Q: How does a small protein grip a sheet where greasy side chains lie among charged ones? The target is a beta-lactamase-inhibitor-like PepSY-like domain-containing protein from a Bacteroidales bacterium, and the design is a 71-residue minibinder.

Target sequence: MKPLAISLFAAIFLSLPLYAQNYIGLHKNEVAKRMPLEYKGFFFEKEVNIDDRGFLKYVNTIDEQTVLFMIDSQGFCTAVSHMYNTWLFDQVVSELNGKYQQVSNNKWLEVKDGKSYYLTLIKGKWFLTVNIRPH

Starting binder: MDKIVIEIEKTGPGLYLATVNAVVDGVEVDLDVEIEVDNDDDSAVAYVFHYAVFALEQAVNAKKRERRRRQ

Computed backbone of the complex, before any changes:
């Protein structure tokens, strides 16, 4: 007997960590080191600099996801926007509820190294966004 | 014909709304994005513009994928 359904369930669980990565405070060089280790399938696409701020853009074309790391003038991450396909809504909510303390309908709290962060989920027409910002 | 219209409105201190109406590669999309900036100086609008372009790219790709599935 070949339990094909069991193998499929195991593969699904192992392949879907949907956490937005809170890299706030990391320098862009450290982001570049961690992304391939912690978020496989994401590749650096571009950096945009606008006076004393900017963006790092990482893209996963297979999973159709984009992560923007907002950076300051010295290259340190100050905020995160992680964009997902709309059909992942229930899964993203489930992951956020499982990892963080929900403080309102679309907002979660993370406490990390004595600092507080809000994670906010926005359900848009074309994609979902999880935004991470300091409290 | 391709066309991109991005309207940026400051809705509060450090808070912006970008309204995007575009046709890109024959794909028509409309979206609103809100973004908060830490330093609301003269460069804030350009920063919001770039975020809106990233959001537009995500929306266009999402709609293109939807069209392929309907073949």
């Amino acid at each position: 007997m070949k339990p094909l359904a069991i193998s499929l369930f195991a593969a699904i669980f192992l392949s879907l960590p949907l956490y937005a990565q809170n890299y706030i405070g990391l320098h862009k060089n450290e982001v570049a080191k961690r992304m391939p280790l912690e978020y496989k399938g994401f590749f650096f696409e571009k950096e945009v600099n606008i006076d004393d701020r900017g963006f790092l853009k990482y893209v996963n074309t297979i999973d159709e996801q984009t992560v923007l790391f907002m950076i300051d003038s010295q290259g340190f991450c100050t905020a995160v926007s992680h964009m997902y396909n709309t059909w992942l809504f229930d899964q993203v909510v489930s992951e956020l509820n499982g990892k963080y303390q929900q403080v309102s309908n679309n907002k979660w709290l993370e406490v990390k190294d004595g600092k507080s962060y809000y994670l906010t989920l926005i359900k848009g027409k074309w994609f979902l966004t999880v935004n991470i910002r300091p409290h | 014909m391709d066309k991109i219209v991005i309207e940026i409105e400051k809705t509060g201190p450090g808070l912006y709304l970008a309204t995007v109406n575009a046709v890109v590669d024959g794909v028509e999309v409309d979206l609103d994005v809100e973004i908060e900036v830490d330093n609301d100086d003269d460069s804030a609008v350009a920063y919001v513009f770039h975020y809106a372009v990233f959001a537009l790219e995500q929306a266009v790709n999402a709609k293109k994928r939807e069209r392929r599935r309907r073949q």

A: The binder lays a helix across the target's hydrophobic Phe55, Leu68, Met70 and Met83, while a strand and a loop reach the target's Trp126, Arg133 and Arg53. All structures and outcomes here come from a computational model, so they are plausible predictions that no measurement has verified.

Q: The starting binder is the initial working design. Do its replacements alanine 55 to leucine and glutamine 58 to tryptophan make a better or a worse binder?

A: A far worse one, by prediction. Binder Leu55 touches target Phe127, as alanine does. Binder Trp58 reaches the target's Tyr84 and Asn85 but lacks glutamine's hydrogen bond to the target's Glu64 backbone. The added bulk may seat the helix poorly, though either replacement could be responsible.

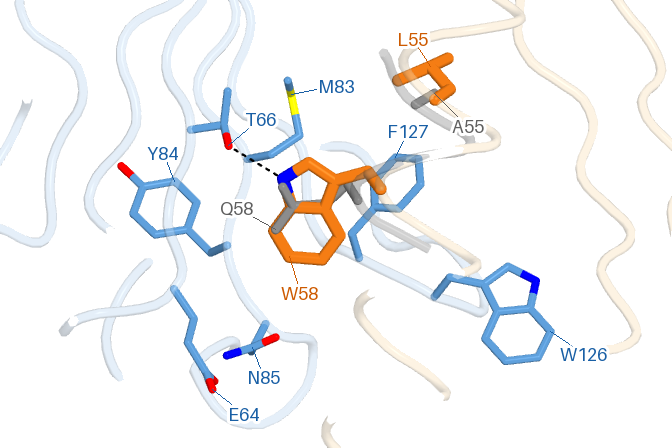
Alanine 55 to leucine and glutamine 58 to tryptophan, with old side chains gray, new ones orange, and target residues such as Glu64 and Phe127 blue. Here and below, any dashes link polar atoms that lie close in one sampled model; the text counts only contacts that most of the models share.

Q: Evaluate glutamate 36 to leucine, tyrosine 51 to arginine, phenylalanine 54 to tyrosine and alanine 62 to proline: better, worse or equivalent?

A: Predicted to be much worse, with no reliable bound arrangement. Binder Tyr51 normally rests on the target's hydrophobic center, where a charge would be costly, and proline can disrupt a helix. Both explanations are inferences.

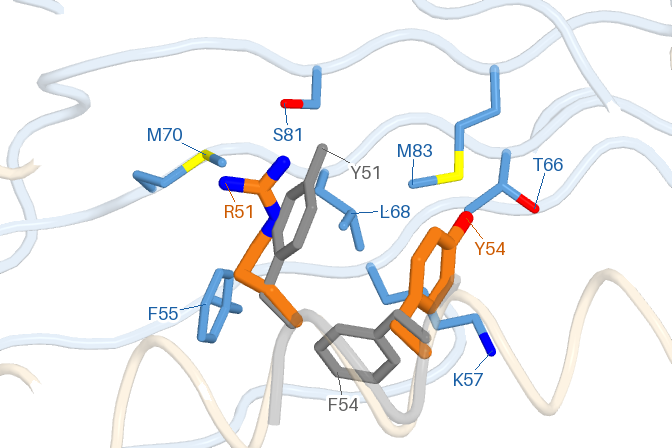
Tyrosine 51 to arginine and phenylalanine 54 to tyrosine, overlaid on the earlier pose near target Phe55, Leu68 and Met70.

Q: In which direction do serine 43 to leucine and alanine 62 to valine push binding?

A: Sharply downward, the model says. Binder Leu43 trades serine's hydrogen bond with target Arg53 for packing against target Ile50 through Phe55, while binder Val62 finds no lasting partner. The binder shifts, and its Asp30 loses its links to target Lys125 and Trp126. Leucine may need more room than the original pose allows.

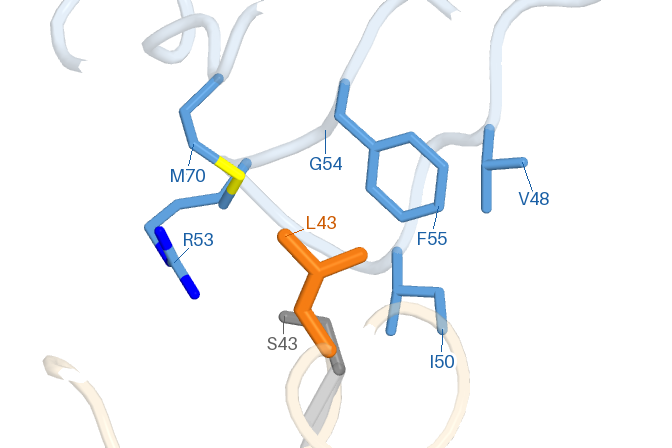
Serine 43 to leucine near target Ile50, Arg53 and Phe55, with the old binder overlaid on the new pose.

Q: Does the binder attach better after aspartate 41 to valine, tyrosine 51 to phenylalanine, phenylalanine 54 to histidine and lysine 63 to arginine?

A: No, it is expected to attach far less well, and no dependable pose emerges. The variant removes the binder hydroxyl that bonds to target Ser81 and the carboxylate that pairs with target Arg53, and makes a packing ring more polar. Their separate costs are unknown.

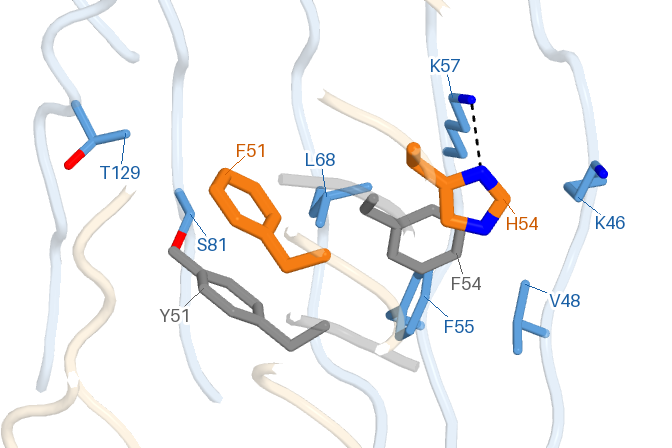
Tyrosine 51 to phenylalanine and phenylalanine 54 to histidine, with target Phe55, Leu68 and Ser81.

Q: Do serine 43 to glycine and tyrosine 47 to leucine give a better or a worse binder?

A: Neither; predicted binding stays comparable. Binder Gly43 lacks the hydrogen bond to target Arg53, and binder Leu47 keeps only Phe55 and Met70 among tyrosine's target partners. The pose shifts, and new contacts from the binder's strand to target Trp126 may compensate. The working design is unchanged.

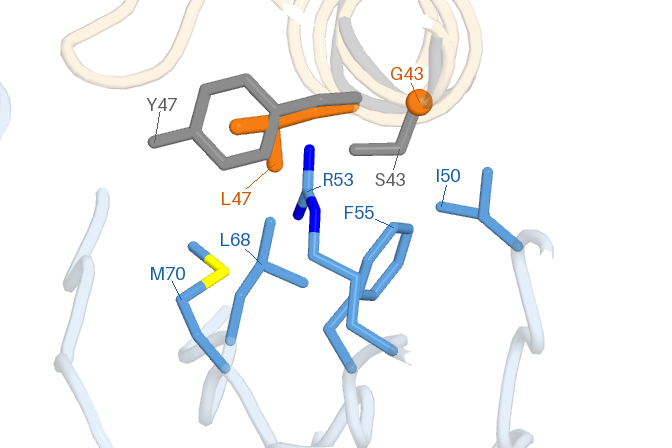
Serine 43 to glycine and tyrosine 47 to leucine near target Arg53, Phe55 and Met70, with the old binder overlaid on the new pose.

Q: How do aspartate 41 to asparagine and tyrosine 47 to phenylalanine rate?

A: Better, in the prediction. Binder Asp41 pairs with target Arg53 but sits beside the like charge of target Asp52; neutral asparagine hydrogen-bonds to both. Binder Ser43 also gains a bond to that aspartate. Binder Phe47 keeps tyrosine's packing and adds target Ile50. Less repulsion and a greasier ring could each help, and both replacements enter the working design.

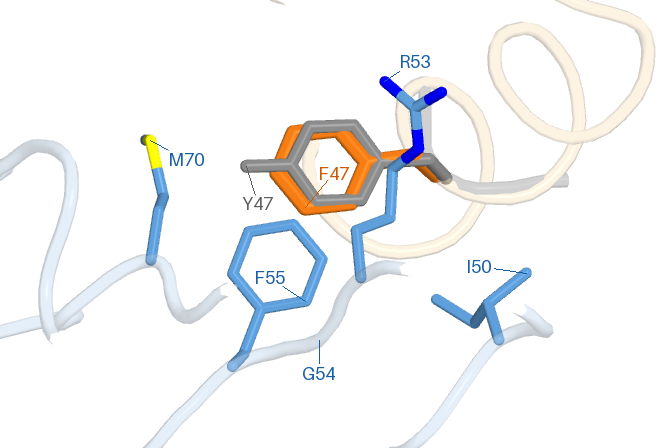
Tyrosine 47 to phenylalanine among target Ile50, Arg53, Phe55 and Met70.

Q: Which way do alanine 46 to valine and glutamate 57 to aspartate move binding?

A: Nowhere; computed binding stays about level. Binder Val46 packs more fully on target Ile50. Binder Asp57 keeps the salt bridge to target Lys57 and, being shorter, no longer lies close to target Glu45. These apparent gains bring no net benefit, and neither is kept.

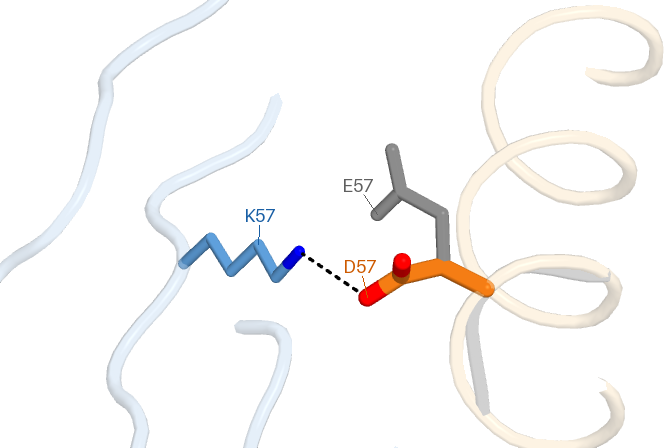
Glutamate 57 to aspartate beside target Lys57.

Q: Is attachment stronger with serine 43 to tryptophan and alanine 44 to tryptophan?

A: No, it is predicted to be much weaker. Binder Trp43 packs on target Arg53, Gly54 and Met70 but gives up serine's hydrogen bonds. Binder Trp44 leans on target Arg133, which loses a backbone bond from binder Glu36 and a salt bridge from binder Asp38. The pose moves, suggesting that the two rings crowd this end of the helix.

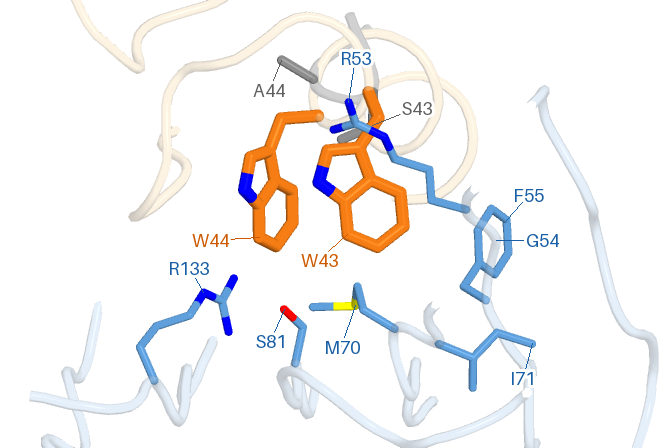
Serine 43 and alanine 44 to tryptophan near target Arg53, Met70 and Arg133, with the old binder overlaid on the new pose.

Q: Do glutamate 36 to glutamine, alanine 44 to serine, histidine 50 to glutamine and arginine 67 to leucine make the binder better or worse?

A: Better, as modelled, and all four join the working design. Binder Gln36 loses a salt bridge to target Arg133 but keeps the backbone bond. Binder Gln50 covers target Val48, Ile50 and Phe55 just as histidine does. Binder Ser44 only grazes the target, and binder Leu67 has no stable contact. Binder Ile35 now reaches target Met70, but other contacts lapse, so the source of the gain is unclear.

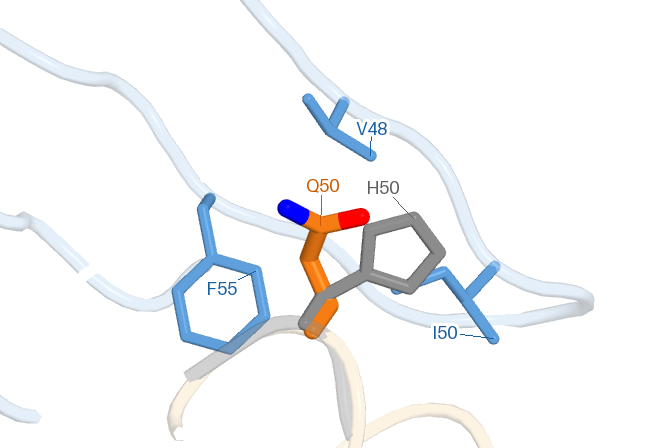
Histidine 50 to glutamine against target Val48, Ile50 and Phe55.

Q: Evaluate aspartate 30 to glutamate with glutamine 58 to serine.

A: Far worse by prediction, with no trustworthy pose. Binder Asp30 bonds to target Trp126 through the backbone, which glutamate could also do. Serine, however, is probably too short to copy binder Gln58's bonds to target Glu64 and Thr66. That makes it the likelier cause, though it is not tested alone.

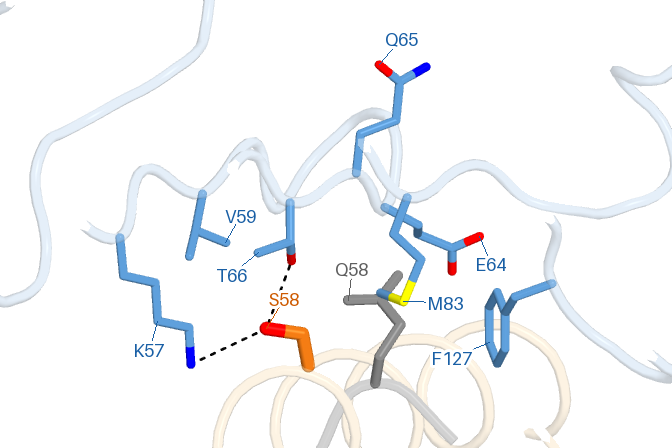
Glutamine 58 to serine near target Glu64, Thr66, Met83 and Phe127.

Q: Where do asparagine 39 to lysine and glutamate 57 to aspartate take binding?

A: It is expected to stay put. Binder Lys39 keeps a backbone bond to target Arg53 and adds a salt bridge to target Asp52, while binder Asp57 still pairs with target Lys57. An exposed ion pair often gains little because water competes for both partners, which may apply here. Neither replacement is carried forward.

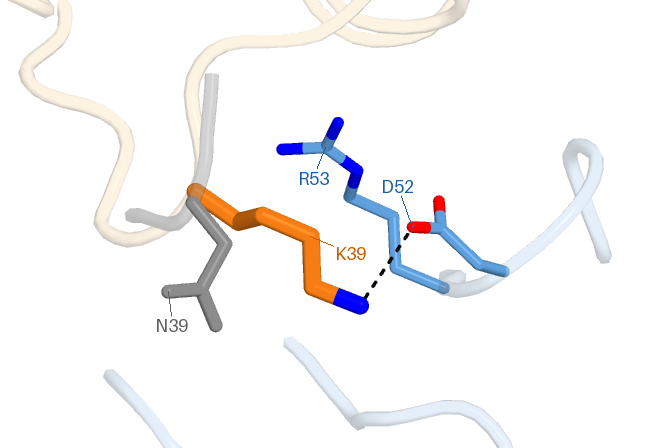
Asparagine 39 to lysine beside target Asp52 and Arg53.

Q: Does the binder hold on better after isoleucine 35 to valine, phenylalanine 47 to tyrosine, alanine 62 to tryptophan and arginine 65 to tyrosine?

A: No, its computed hold is far weaker. Binder Val35 falls short of target Met70, and binder Tyr47 loses target Gly54. Binder Tyr65 cannot form arginine's salt bridge to target Glu64 and drops the hydrogen bond to target Asn85. Binder Trp62 does reach that asparagine, but apparently cannot offset the losses.

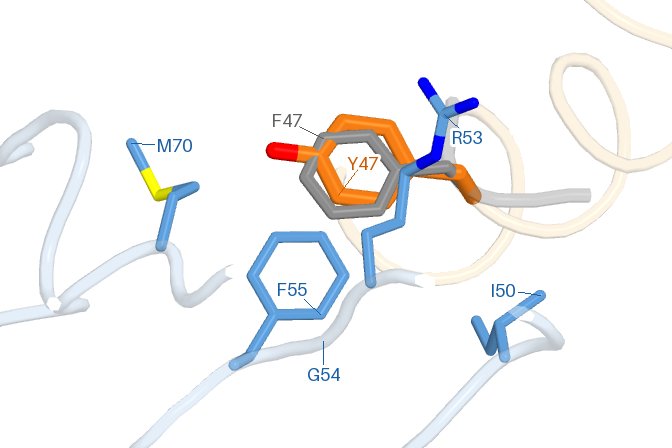
Phenylalanine 47 to tyrosine near target Arg53, Gly54, Phe55 and Met70.

Q: Is the variant with glutamine 36 to lysine, aspartate 38 to glutamate, alanine 46 to leucine and phenylalanine 47 to tyrosine a better or a worse binder?

A: A worse one, the model indicates. Binder Lys36 gives up the backbone bond to target Arg133, perhaps through charge repulsion, and binder Glu38 loses the salt bridge to that same arginine. Binder Leu46 only brushes target Ile50, and binder Tyr47 keeps phenylalanine's partners. The loosened hold on the arginine is a plausible cause.

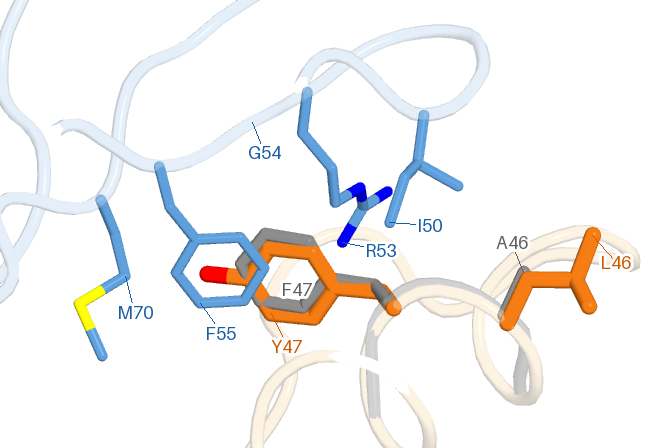
Phenylalanine 47 to tyrosine and alanine 46 to leucine, with target Ile50, Phe55 and Met70.

Q: How do aspartate 38 to glutamate, phenylalanine 47 to leucine, alanine 62 to leucine and arginine 65 to tyrosine compare with the working design?

A: Worse, in the prediction. Binder Glu38 keeps its bridge to target Arg133 this time, and binder Leu62 moves from target Trp126 to Glu64, Asn85 and Phe127. Binder Leu47 loses target Gly54, binder Tyr65 lacks arginine's polar links, and binder Ile35 and Tyr51 both leave target Met70. Leucine at 47 is tolerated in an earlier variant, so it may not be the main cause.

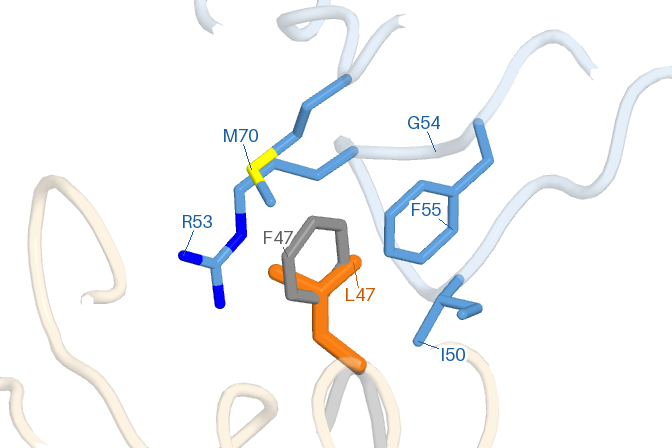
Phenylalanine 47 to leucine near target Arg53, Phe55 and Met70.

Q: In which direction do aspartate 38 to glutamate, phenylalanine 47 to glutamine, alanine 55 to glutamine and alanine 59 to methionine push binding?

A: Steeply downward, as computed, with no convincing pose. Glutamine puts a polar group where binder Phe47 covers target Phe55 and Met70. Both binder alanines lie against target Phe127, where longer side chains may not fit. Any of these could contribute.

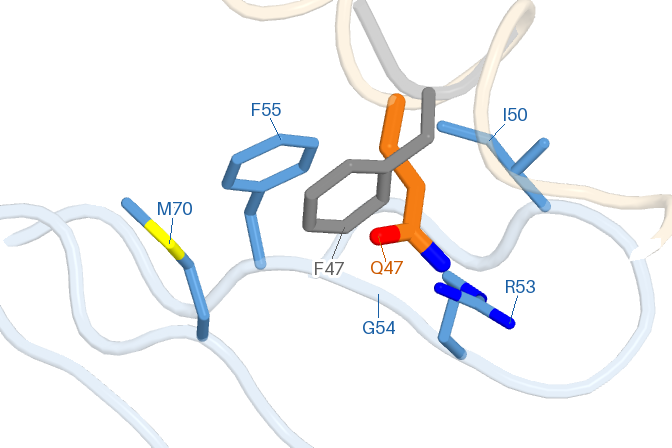
Phenylalanine 47 to glutamine, overlaid on the earlier pose near target Phe55 and Met70.

Q: Does attachment improve with alanine 46 to valine, tyrosine 51 to phenylalanine, phenylalanine 54 to glutamate and arginine 65 to tyrosine?

A: No, it is predicted to weaken. Binder Val46 again packs on target Ile50, but binder Phe51 loses the hydrogen bond to target Ser81 and the contact with target Phe55. Binder Glu54 bridges to target Lys46 and Lys57, yet brings charge near target Glu45 and onto a hydrophobic patch. Binder Tyr65 reaches target Trp87 at the expense of arginine's polar bonds. The new contacts seem worth less than the old.

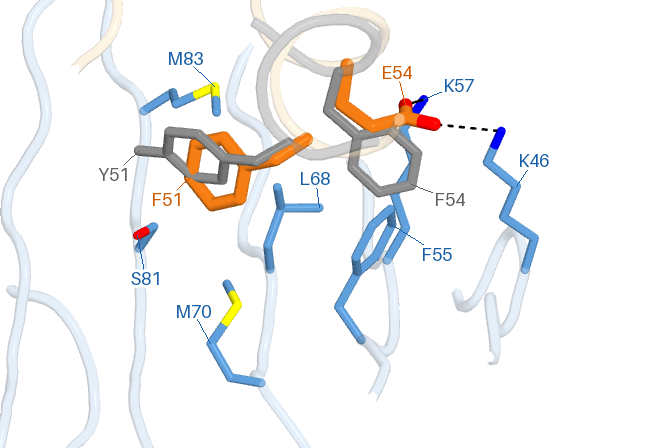
Tyrosine 51 to phenylalanine and phenylalanine 54 to glutamate, with target Lys46, Phe55, Lys57 and Ser81.

Q: Which design is best overall?

A: The one carrying Gln36, Asn41, Ser44, Phe47, Gln50 and Leu67. It is predicted to bind far better than the starting binder, with a confidently modelled interface.

Final binder: MDKIVIEIEKTGPGLYLATVNAVVDGVEVDLDVEIQVDNDNDSSVAFVFQYAVFALEQAVNAKKRELRRRQ

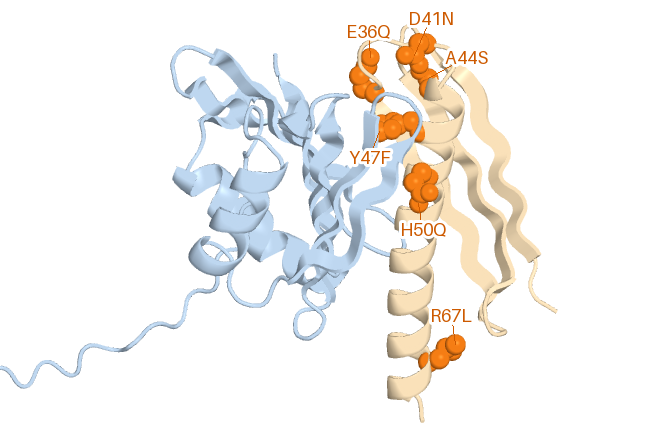
The final complex, with the target pale blue, the binder pale orange and side chains that differ from the start as orange spheres.

Q: What does this target want from a binder?

A: The predictions favor aromatic rings at binder positions 47, 51 and 54 over the target's Phe55, Leu68 and Met70, with Tyr51's hydroxyl reaching target Ser81. Around that core, they favor binder Gln58 bonding to target Glu64 and Thr66, binder Arg65 pairing with target Glu64, and neutral binder Asn41 beside target Asp52. The binder's strand and loop hold target Trp126, Arg133 and Arg53, largely through backbone bonds.

Small side chains appear to suit binder positions 43, 55 and 59. The predictions discourage bulk there, charge in the aromatic core, and giving up established hydrogen bonds for extra packing. Because every variant combines replacements, these preferences for individual positions remain inferences.